# Binder design against a DUF4296 domain-containing protein from Odoribacter

Target sequence: MRYLRDDYLGYLLGFVLFVSCSHEQDKKQRTSSINLRQQYVKTNKFLDVDMSKFLPGTQTQASVTAEDSAQMFVALYCFYSHVKVVDDAYVCDLTNAQEIQVSERVFRSLSENLQKTNLQIQRLKEQGKKVTISEITPEYLNSLLENK

Starting minibinder: QEGTYNIKDYLLAQLFLAVYYGQANATASGPEEEKLVREAYKLAMKFLESDDPKEREEAKEKALKASKKLKKTKNPDIIQFIKFVVKILMENQ

Structure prediction before any mutation:
Amino acid sequence: MRYLRDDYLGYLLGFVLFVSCSHEQDKKQRTSSINLRQQYVKTNKFLDVDMSKFLPGTQTQASVTAEDSAQMFVALYCFYSHVKVVDDAYVCDLTNAQEIQVSERVFRSLSENLQKTNLQIQRLKEQGKKVTISEITPEYLNSLLENK
Amino acid sequence: QEGTYNIKDYLLAQLFLAVYYGQANATASGPEEEKLVREAYKLAMKFLESDDPKEREEAKEKALKASKKLKKTKNPDIIQFIKFVVKILMENQ
Repeated sequence: MRYLRDDYLGYLLGFVLFVSCSHEQDKKQRTSSINLRQQYVKTNKFLDVDMSKFLPGTQTQASVTAEDSAQMFVALYCFYSHVKVVDDAYVCDLTNAQEIQVSERVFRSLSENLQKTNLQIQRLKEQGKKVTISEITPEYLNSLLENK
Repeated sequence: QEGTYNIKDYLLAQLFLAVYYGQANATASGPEEEKLVREAYKLAMKFLESDDPKEREEAKEKALKASKKLKKTKNPDIIQFIKFVVKILMENQ
């Protein structure tokens, strides 16, 4: 299952170099994350994870499973692949959770966090701070996932 | 008061840090590892969230110290978490 347009996929295939670097990690935790991502695609299953497990607070001490983390990595990648810079703000071009097969609560949490980020951009500008607002590239997202 | 903020690093680094933290915290093998993982997480988050250069540098130094105490671990989730903390601290000045 693909969440990207077909013509956009041509540009993503040009990043084969990052895949070659990551195959050395197949016997580590990253292999588990890649396997769970593939499993998600095969089963066409909505990703649903309790976002409070990953945010500061008492609920972040609750048990986080390998599946929770893999779902979060996939959800973050899919959501932020659809985020663009428009007029000094980050705008997500998704209209609903189903476009990237995530639950409403996951989609809402990511959307709210993005809105919070845009409010912080305005706050920093109002304080006279210098702010760099640059595009979120596939290379950048993959660097966070691969943790290199 | 130097205030050059790279917003994508601020936004995405926090979210990814939380995921790596969740994995490490869930698999930590005792109260000592849990404490150090949580300390490194909180200090890295403070580094990302603070706009005070002195507070950021102090948080960075303390987060690196906590991460260094964790380098004896054989836990692969904690190893990945430490690597990500160091990545954040070095790439976000």

All structures and binding outcomes here are computed, not measured.

## Helix 1 and the surface around target Phe54 and Phe73

Weaker or stronger: the binder with phenylalanine 16 to threonine and alanine 26 to glutamate? Weaker, by prediction, so the starting design remains the parent, the best design so far. Binder Phe16 rests against target Phe73, Leu76, Leu144 and Leu145, a hydrophobic patch that the small, polar threonine only grazes. Glu26 hydrogen-bonds to the backbone of target Val64, but binder Tyr20 loses its bonds to the target backbone. Lost packing is a plausible cause, though neither mutation is tested alone.

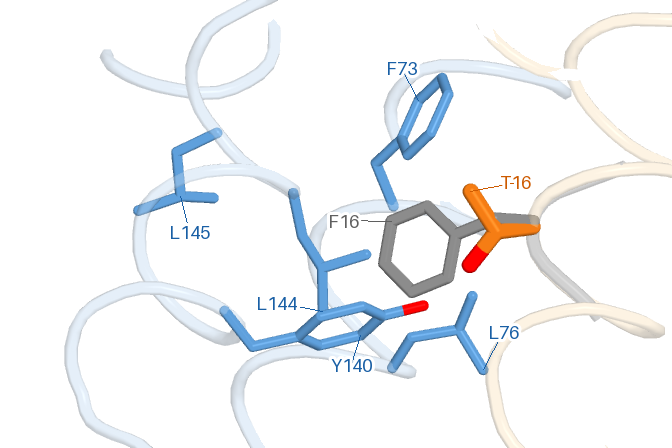
Phenylalanine 16 to threonine near target Phe73, Leu76, Leu144 and Leu145, with the old side chain gray, the new one orange and target residues blue. Dashes in these pictures mark polar contacts in a single prediction; the text counts only contacts that most of the models share.

Suppose alanine 18 to serine and aspartate 51 to valine were present. Would the design become a poorer binder? No, a better one is predicted, and this mutant becomes the parent. Serine keeps alanine's contact with target Phe54, and its hydroxyl allows a hydrogen bond to that residue's backbone. Val51 gives up a salt bridge to target Lys129 without a steady replacement. Either mutation could be responsible.

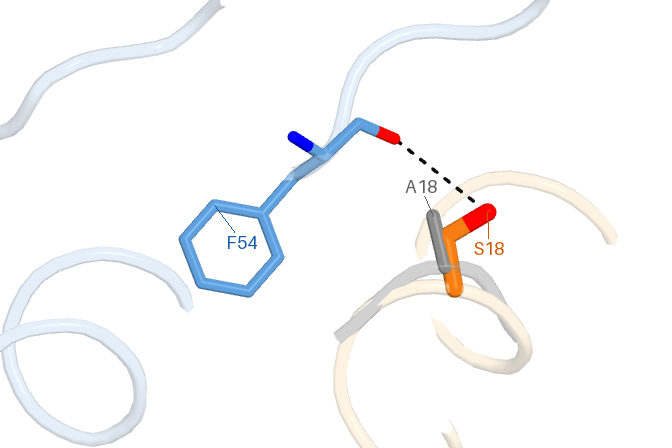
Alanine 18 to serine beside target Phe54.

Should valine 19 to isoleucine, with proline 53 and lysine 65 both to glutamate, be considered a gain-of-binding variant? No, it loses predicted binding and is dropped. Binder Val19 nestles among target Phe54, Ser69, Met72 and Phe73. The larger isoleucine trades Ser69 for Leu76, perhaps fitting less well. Binder positions 53 and 65 make no lasting target contact but could affect the fold.

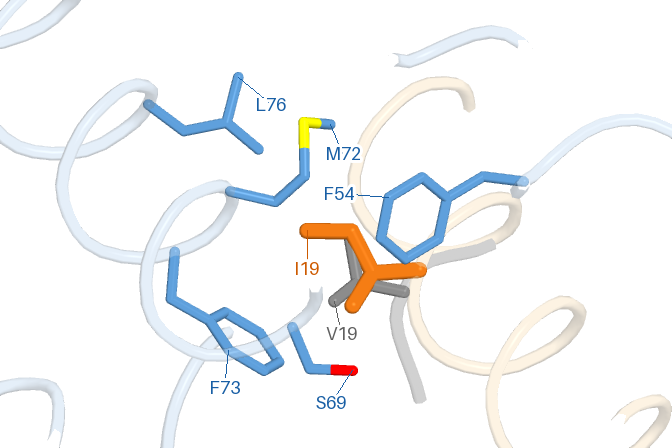
Valine 19 to isoleucine among target Phe54, Ser69, Met72, Phe73 and Leu76.

Which is stronger, the parent or the mutant with glycine 22 to alanine and alanine 59 to leucine? Neither, in the prediction, so the parent stays. Gly22 only brushes target Val64, whereas alanine's methyl group meets both Val64 and Phe54. Binder position 59 remains off the interface. The added contact brings no evident benefit.

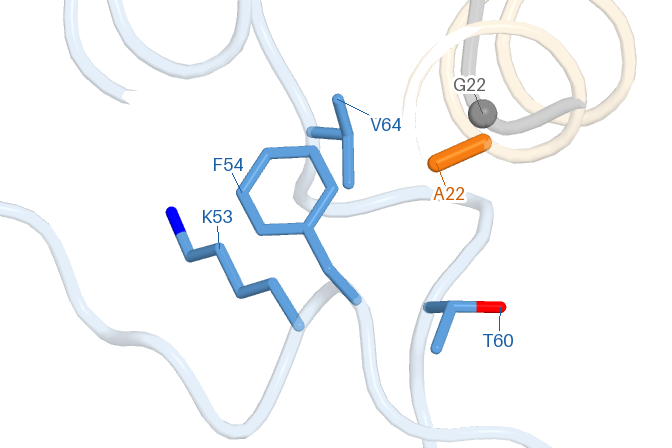
Glycine 22 to alanine near target Phe54 and Val64.

## The binder's N-terminal end and helix 4

With glutamate 2 to aspartate, alanine 26 to lysine and lysine 83 to tyrosine, would the binder be poorer? Yes, it is modelled as poorer and is set aside. The shorter Asp2 loses a salt bridge to target Lys129, while Lys26 adds a hydrogen bond to the backbone of target Val64. In helix 4, Tyr83 shifts lysine's backbone hydrogen bond from target Asn147 to Lys148 and leans on target Phe15. These mixed changes reveal no clear cause.

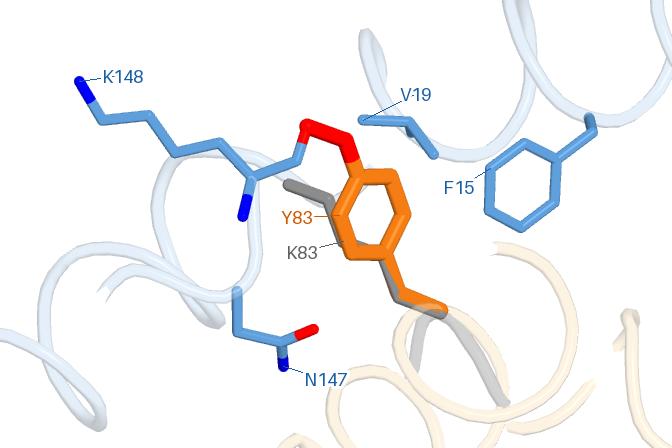
Lysine 83 to tyrosine near target Phe15, Asn147 and Lys148, with the old binder laid onto the new pose.

Does glutamate 2 to aspartate, together with threonine 4 to serine and tyrosine 5 to proline, count as a gain of binding? No, predicted binding is neutral, and the parent is kept. The salt bridge to target Lys129 disappears again, and Ser4 touches target Lys130 as well as Val131. Proline lacks tyrosine's ring and backbone NH, losing the packing on target Leu124 and Val131 and the bond to Lys130. Backbone pairing with target Thr132 survives, which may be enough for this loop.

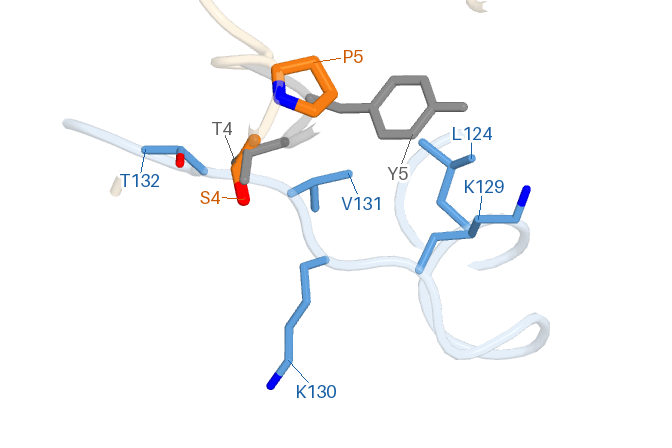
Tyrosine 5 to proline and threonine 4 to serine along target Lys130, Val131 and Thr132.

Weaker or stronger: the binder with glutamate 2 to tryptophan and leucine 11 to aspartate? Neither is predicted, and the mutant is not kept. Trp2 finds no stable partner. Leu11, in helix 1, lies against target Tyr80 and Thr117; aspartate leaves Tyr80 but hydrogen-bonds to Thr117. That bond may offset the usual cost of placing a charge at a hydrophobic contact.

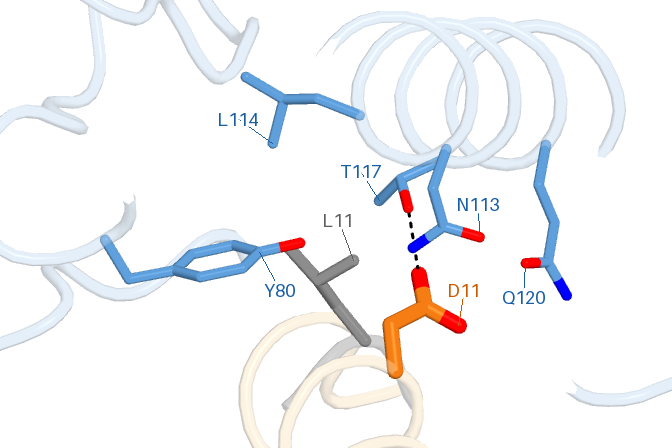
Leucine 11 to aspartate near target Tyr80 and Thr117.

Suppose tyrosine 21 to glutamine and glutamine 80 to arginine were present. Would binding suffer? Yes, the prediction is poorer, so the parent stands. Binder position 21 has no steady target contact with either side chain, and Arg80 retains the backbone hydrogen bond to target Asn147. The contacts at these positions do not explain the loss.

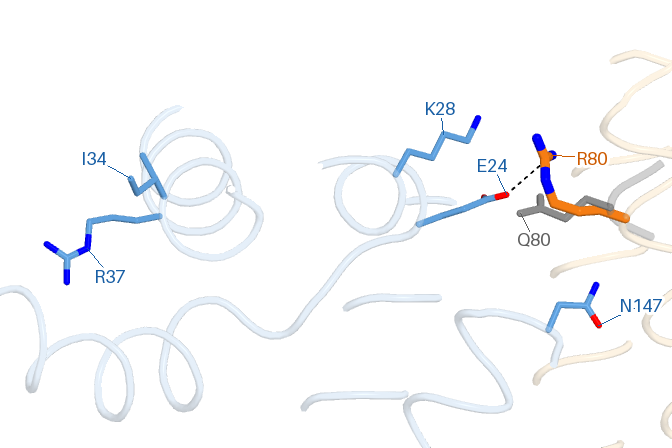
Glutamine 80 to arginine near target Ile34, Arg37 and Asn147.

Is the mutant with isoleucine 7 to tyrosine, tyrosine 21 to asparagine and lysine 87 to tyrosine a gain-of-binding variant? No, it loses a great deal of predicted binding and is discarded. Ile7 sits among target Tyr90, Ile121 and Val131. Tyrosine leaves Tyr90 for Gln120 and Leu124, while binder Tyr5 loses Leu124, so the rigid ring may crowd this site. Tyr87 gains a hydrogen bond to target Ser143. Asn21 makes no steady contact, although removal of Tyr21 is shared with the previous mutant and may contribute.

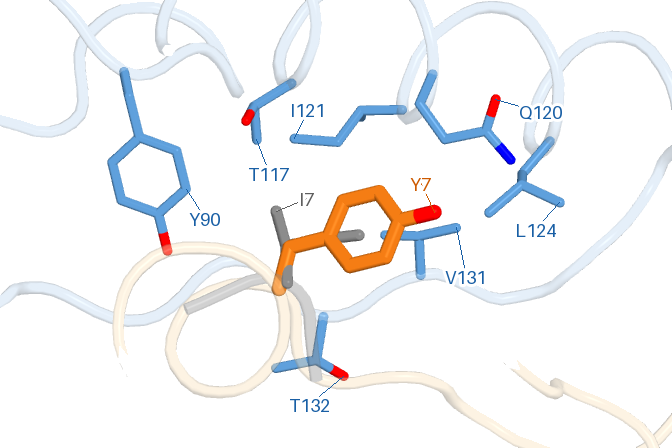
Isoleucine 7 to tyrosine among target Tyr90, Gln120, Ile121, Leu124 and Val131.

## Along the binding face of helix 1

Is the binder weaker or stronger with leucine 11 to methionine, tyrosine 20 to asparagine and phenylalanine 84 to valine? Far weaker, as computed, and the parent is retained. Met11 keeps leucine's partners and adds target Tyr90. Tyr20 packs against target Phe73 and Asn147 and hydrogen-bonds to the backbone of Leu144 and Leu145, which the short asparagine cannot reach. Val84 loses phenylalanine's hold on target Leu144 and Asn147. The grip on the target's C-terminal end thus appears to loosen.

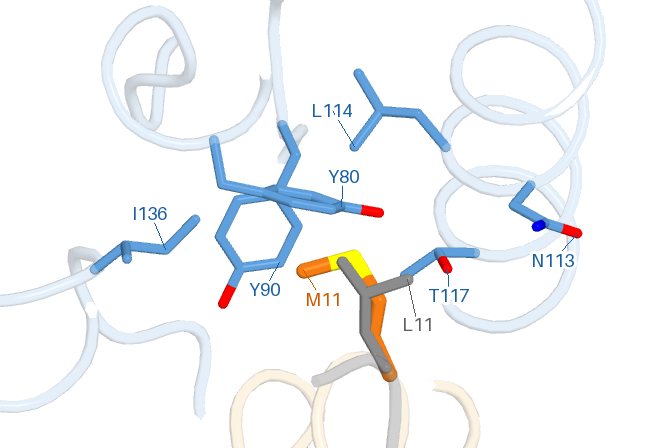
Leucine 11 to methionine near target Tyr80, Tyr90 and Thr117.

Would phenylalanine 16 to methionine and valine 19 to serine make a poorer binder? Yes, a much poorer one is expected, and both are dropped. Met16 preserves most of the ring's contacts, losing target Leu145. Ser19 makes a backbone hydrogen bond to target Ser69 but abandons valine's packing against Phe54, Met72 and Phe73. A small polar residue in that hydrophobic pocket is the likelier cause.

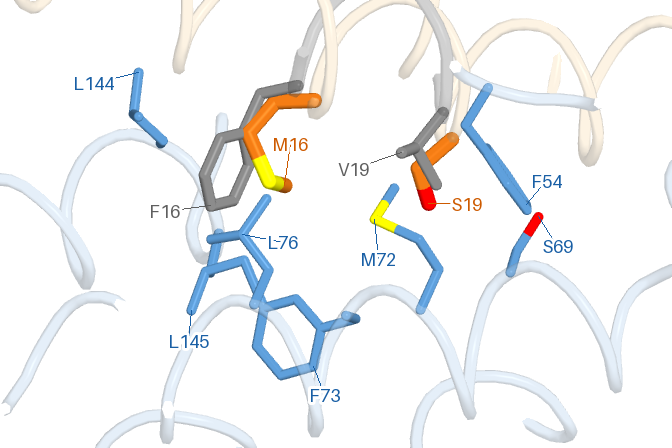
Phenylalanine 16 to methionine and valine 19 to serine near target Phe54, Ser69, Met72, Phe73 and Leu145.

Should threonine 4 to histidine with phenylalanine 16 to methionine be considered a gain-of-binding variant? No, it loses modelled binding and is not adopted. His4 moves from target Val131 to Lys130 and hydrogen-bonds to Thr132, while Met16 keeps only target Leu144. The pose shifts, and binder Lys8 and Asp9 lose their contacts with target Tyr140. Which mutation drives the movement is unclear.

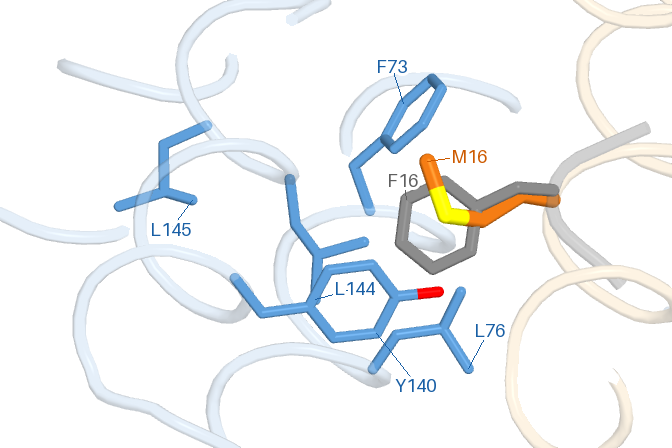
Phenylalanine 16 to methionine near target Phe73, Leu76, Leu144 and Leu145.

Weaker or stronger: the binder with threonine 4 to valine, isoleucine 7 to methionine and glutamine 14 to arginine? Stronger, by prediction, and all three pass into the new parent. Met7 leaves target Tyr90 but spreads across Gln120, Ile121, Leu124, Val131, Thr132 and Ile133, keeping its backbone pairing with Thr132. Its flexible chain may settle where tyrosine's ring fits poorly. Val4 rests on target Lys130. Arg14 gains a hydrogen bond to target Asn113, despite the like charge of Lys116 nearby. The credit cannot be divided.

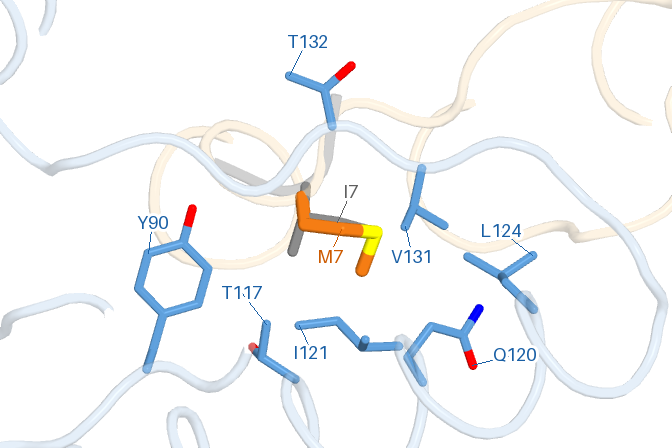
Isoleucine 7 to methionine among target Tyr90, Gln120, Ile121, Leu124, Val131 and Thr132.

## Helices 1 and 4 and the ends of the target

Suppose tyrosine 20 to glutamine and glutamine 80 to leucine were present. Would this binder become poorer? Yes, far poorer in the prediction, so the parent stays. Gln20 merely skims target Arg37, giving up tyrosine's packing and backbone bonds. Leu80 exchanges the bond to target Asn147 for contact with Ile34. As with asparagine, a polar amide seems a poor substitute for Tyr20.

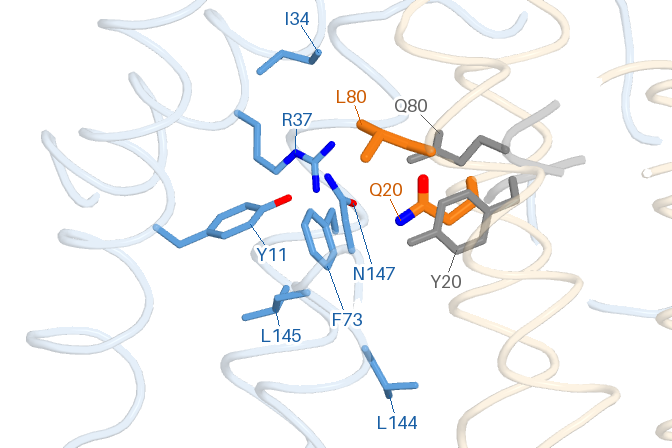
Tyrosine 20 to glutamine and glutamine 80 to leucine near target Ile34, Arg37, Phe73 and Asn147.

Do tyrosine 20 to leucine, glutamine 23 to arginine and phenylalanine 84 to asparagine amount to a gain of binding? No, computed binding falls, and none is kept. Leu20 still meets target Phe73 but has no hydroxyl for the backbone bonds. Arg23 swaps a hydrogen bond to target Ser69 for one to the Val64 backbone and adds packing around it. Asn84 hardly reaches target Leu144. Arginine's extra contacts apparently cannot make up for the losses.

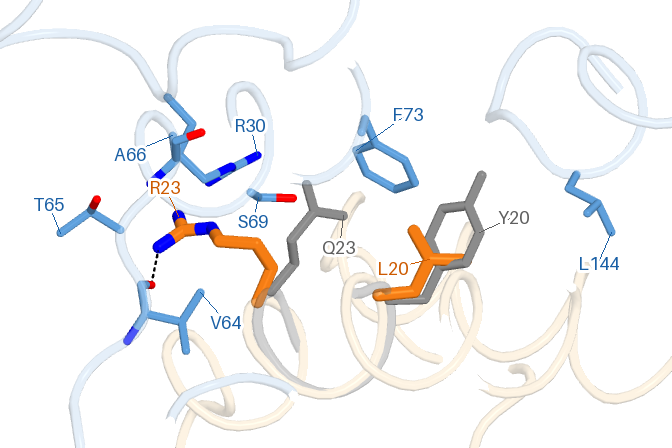
Glutamine 23 to arginine and tyrosine 20 to leucine near target Val64, Ser69, Phe73 and Leu144.

How does the mutant with leucine 11 to methionine, phenylalanine 16 to methionine and phenylalanine 84 to valine compare, weaker or stronger? Neither, as modelled, and the parent is unchanged. Met11 keeps target Tyr80, Tyr90, Thr117 and Ile136. Met16 holds only target Leu144, and Val84 loses steady contact, so neither ring appears essential in this parent. Each mutation has appeared in a much weaker mutant, which points toward Asn20 and Ser19 as causes there, although the parent has since changed.

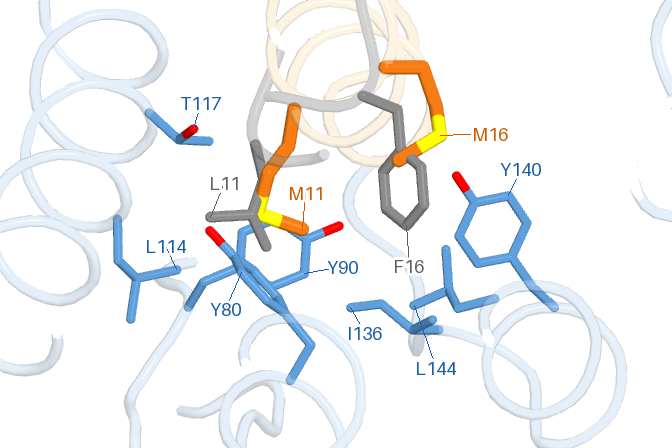
Leucine 11 and phenylalanine 16, both to methionine, near target Tyr80, Tyr90, Thr117, Ile136 and Leu144.

With tyrosine 20 to phenylalanine and phenylalanine 84 to glutamate, would the binder be poorer? Yes, a poorer one is predicted, and it is set aside. Lacking the hydroxyl, Phe20 loses the bonds to target Leu144 and Leu145 and only brushes Phe73. Glu84 loses the packing on target Leu144 and Asn147, and the pose shifts. This suggests that tyrosine's hydroxyl matters, though the new charge at binder position 84 may also contribute.

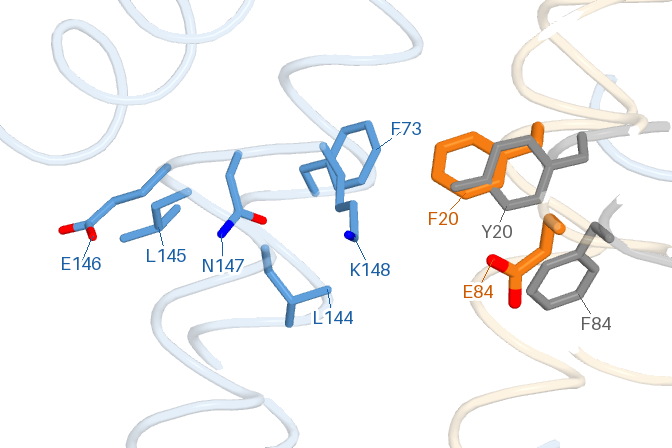
Tyrosine 20 to phenylalanine and phenylalanine 84 to glutamate near target Phe73, Leu144, Leu145 and Asn147.

Should valine 51 to glutamine, proline 76 to valine and lysine 83 to leucine be considered a gain-of-binding variant? No, it loses predicted binding and is dropped. In this parent Val51 packs against target Leu124, which the polar glutamine only grazes. Val76 trades target Arg30 for Phe18 and Asp26. Leu83 gives up the hydrogen bond to target Asn147 and meets target Tyr11 and Phe15. The new contacts with the target's N-terminal stretch seem not to repay those lost.

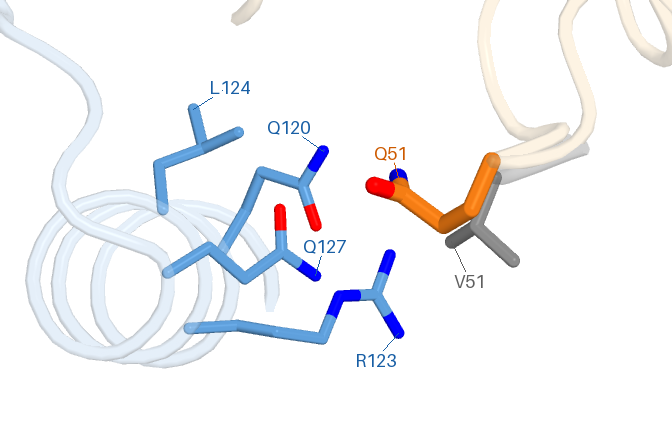
Valine 51 to glutamine near target Gln120, Arg123, Leu124 and Gln127, with the old binder laid onto the new pose.

## What this target wants from a binder

The best design carries threonine 4 to valine, isoleucine 7 to methionine, glutamine 14 to arginine, alanine 18 to serine and aspartate 51 to valine. It is predicted to bind far better than the start, with a confidently modelled interface, although Ser18's hydrogen bond does not persist in it.

Final sequence: QEGVYNMKDYLLARLFLSVYYGQANATASGPEEEKLVREAYKLAMKFLESVDPKEREEAKEKALKASKKLKKTKNPDIIQFIKFVVKILMENQ

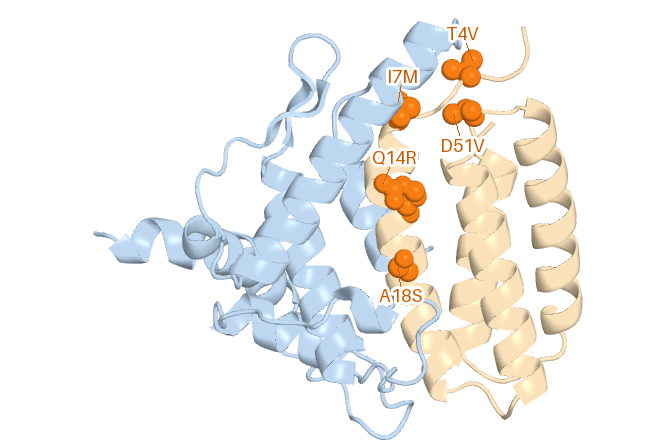
The final complex, with the target pale blue, the binder pale orange and side chains that differ from the start as orange spheres.

The predictions favor a binder whose helix 1 lays hydrophobic side chains along the target. The clearest preferences, all inferred from combined mutations, are tyrosine at binder position 20, with a ring for target Phe73 and a hydroxyl for the Leu144 and Leu145 backbone, and a compact valine at 19 against target Phe54, Met72 and Phe73. At binder position 7 they favor a flexible hydrophobic chain near target Ile121 and Val131, with backbone pairing to Thr132.

Binder Leu12 and Leu15 cover target Tyr80 but are untested. Arg14, Tyr21, Val51, Gln80 and Lys83 of the binder are worth keeping on less direct evidence. Binder positions 2, 5 and 11 look more permissive, and methionine at 16 and valine at 84 can be tolerated.

The predictions argue against replacing binder Tyr20, putting small polar residues at 16 or 19, placing tyrosine at 7, or trading helix 4's bonds to target Asn147 for contacts with the target's N-terminal region.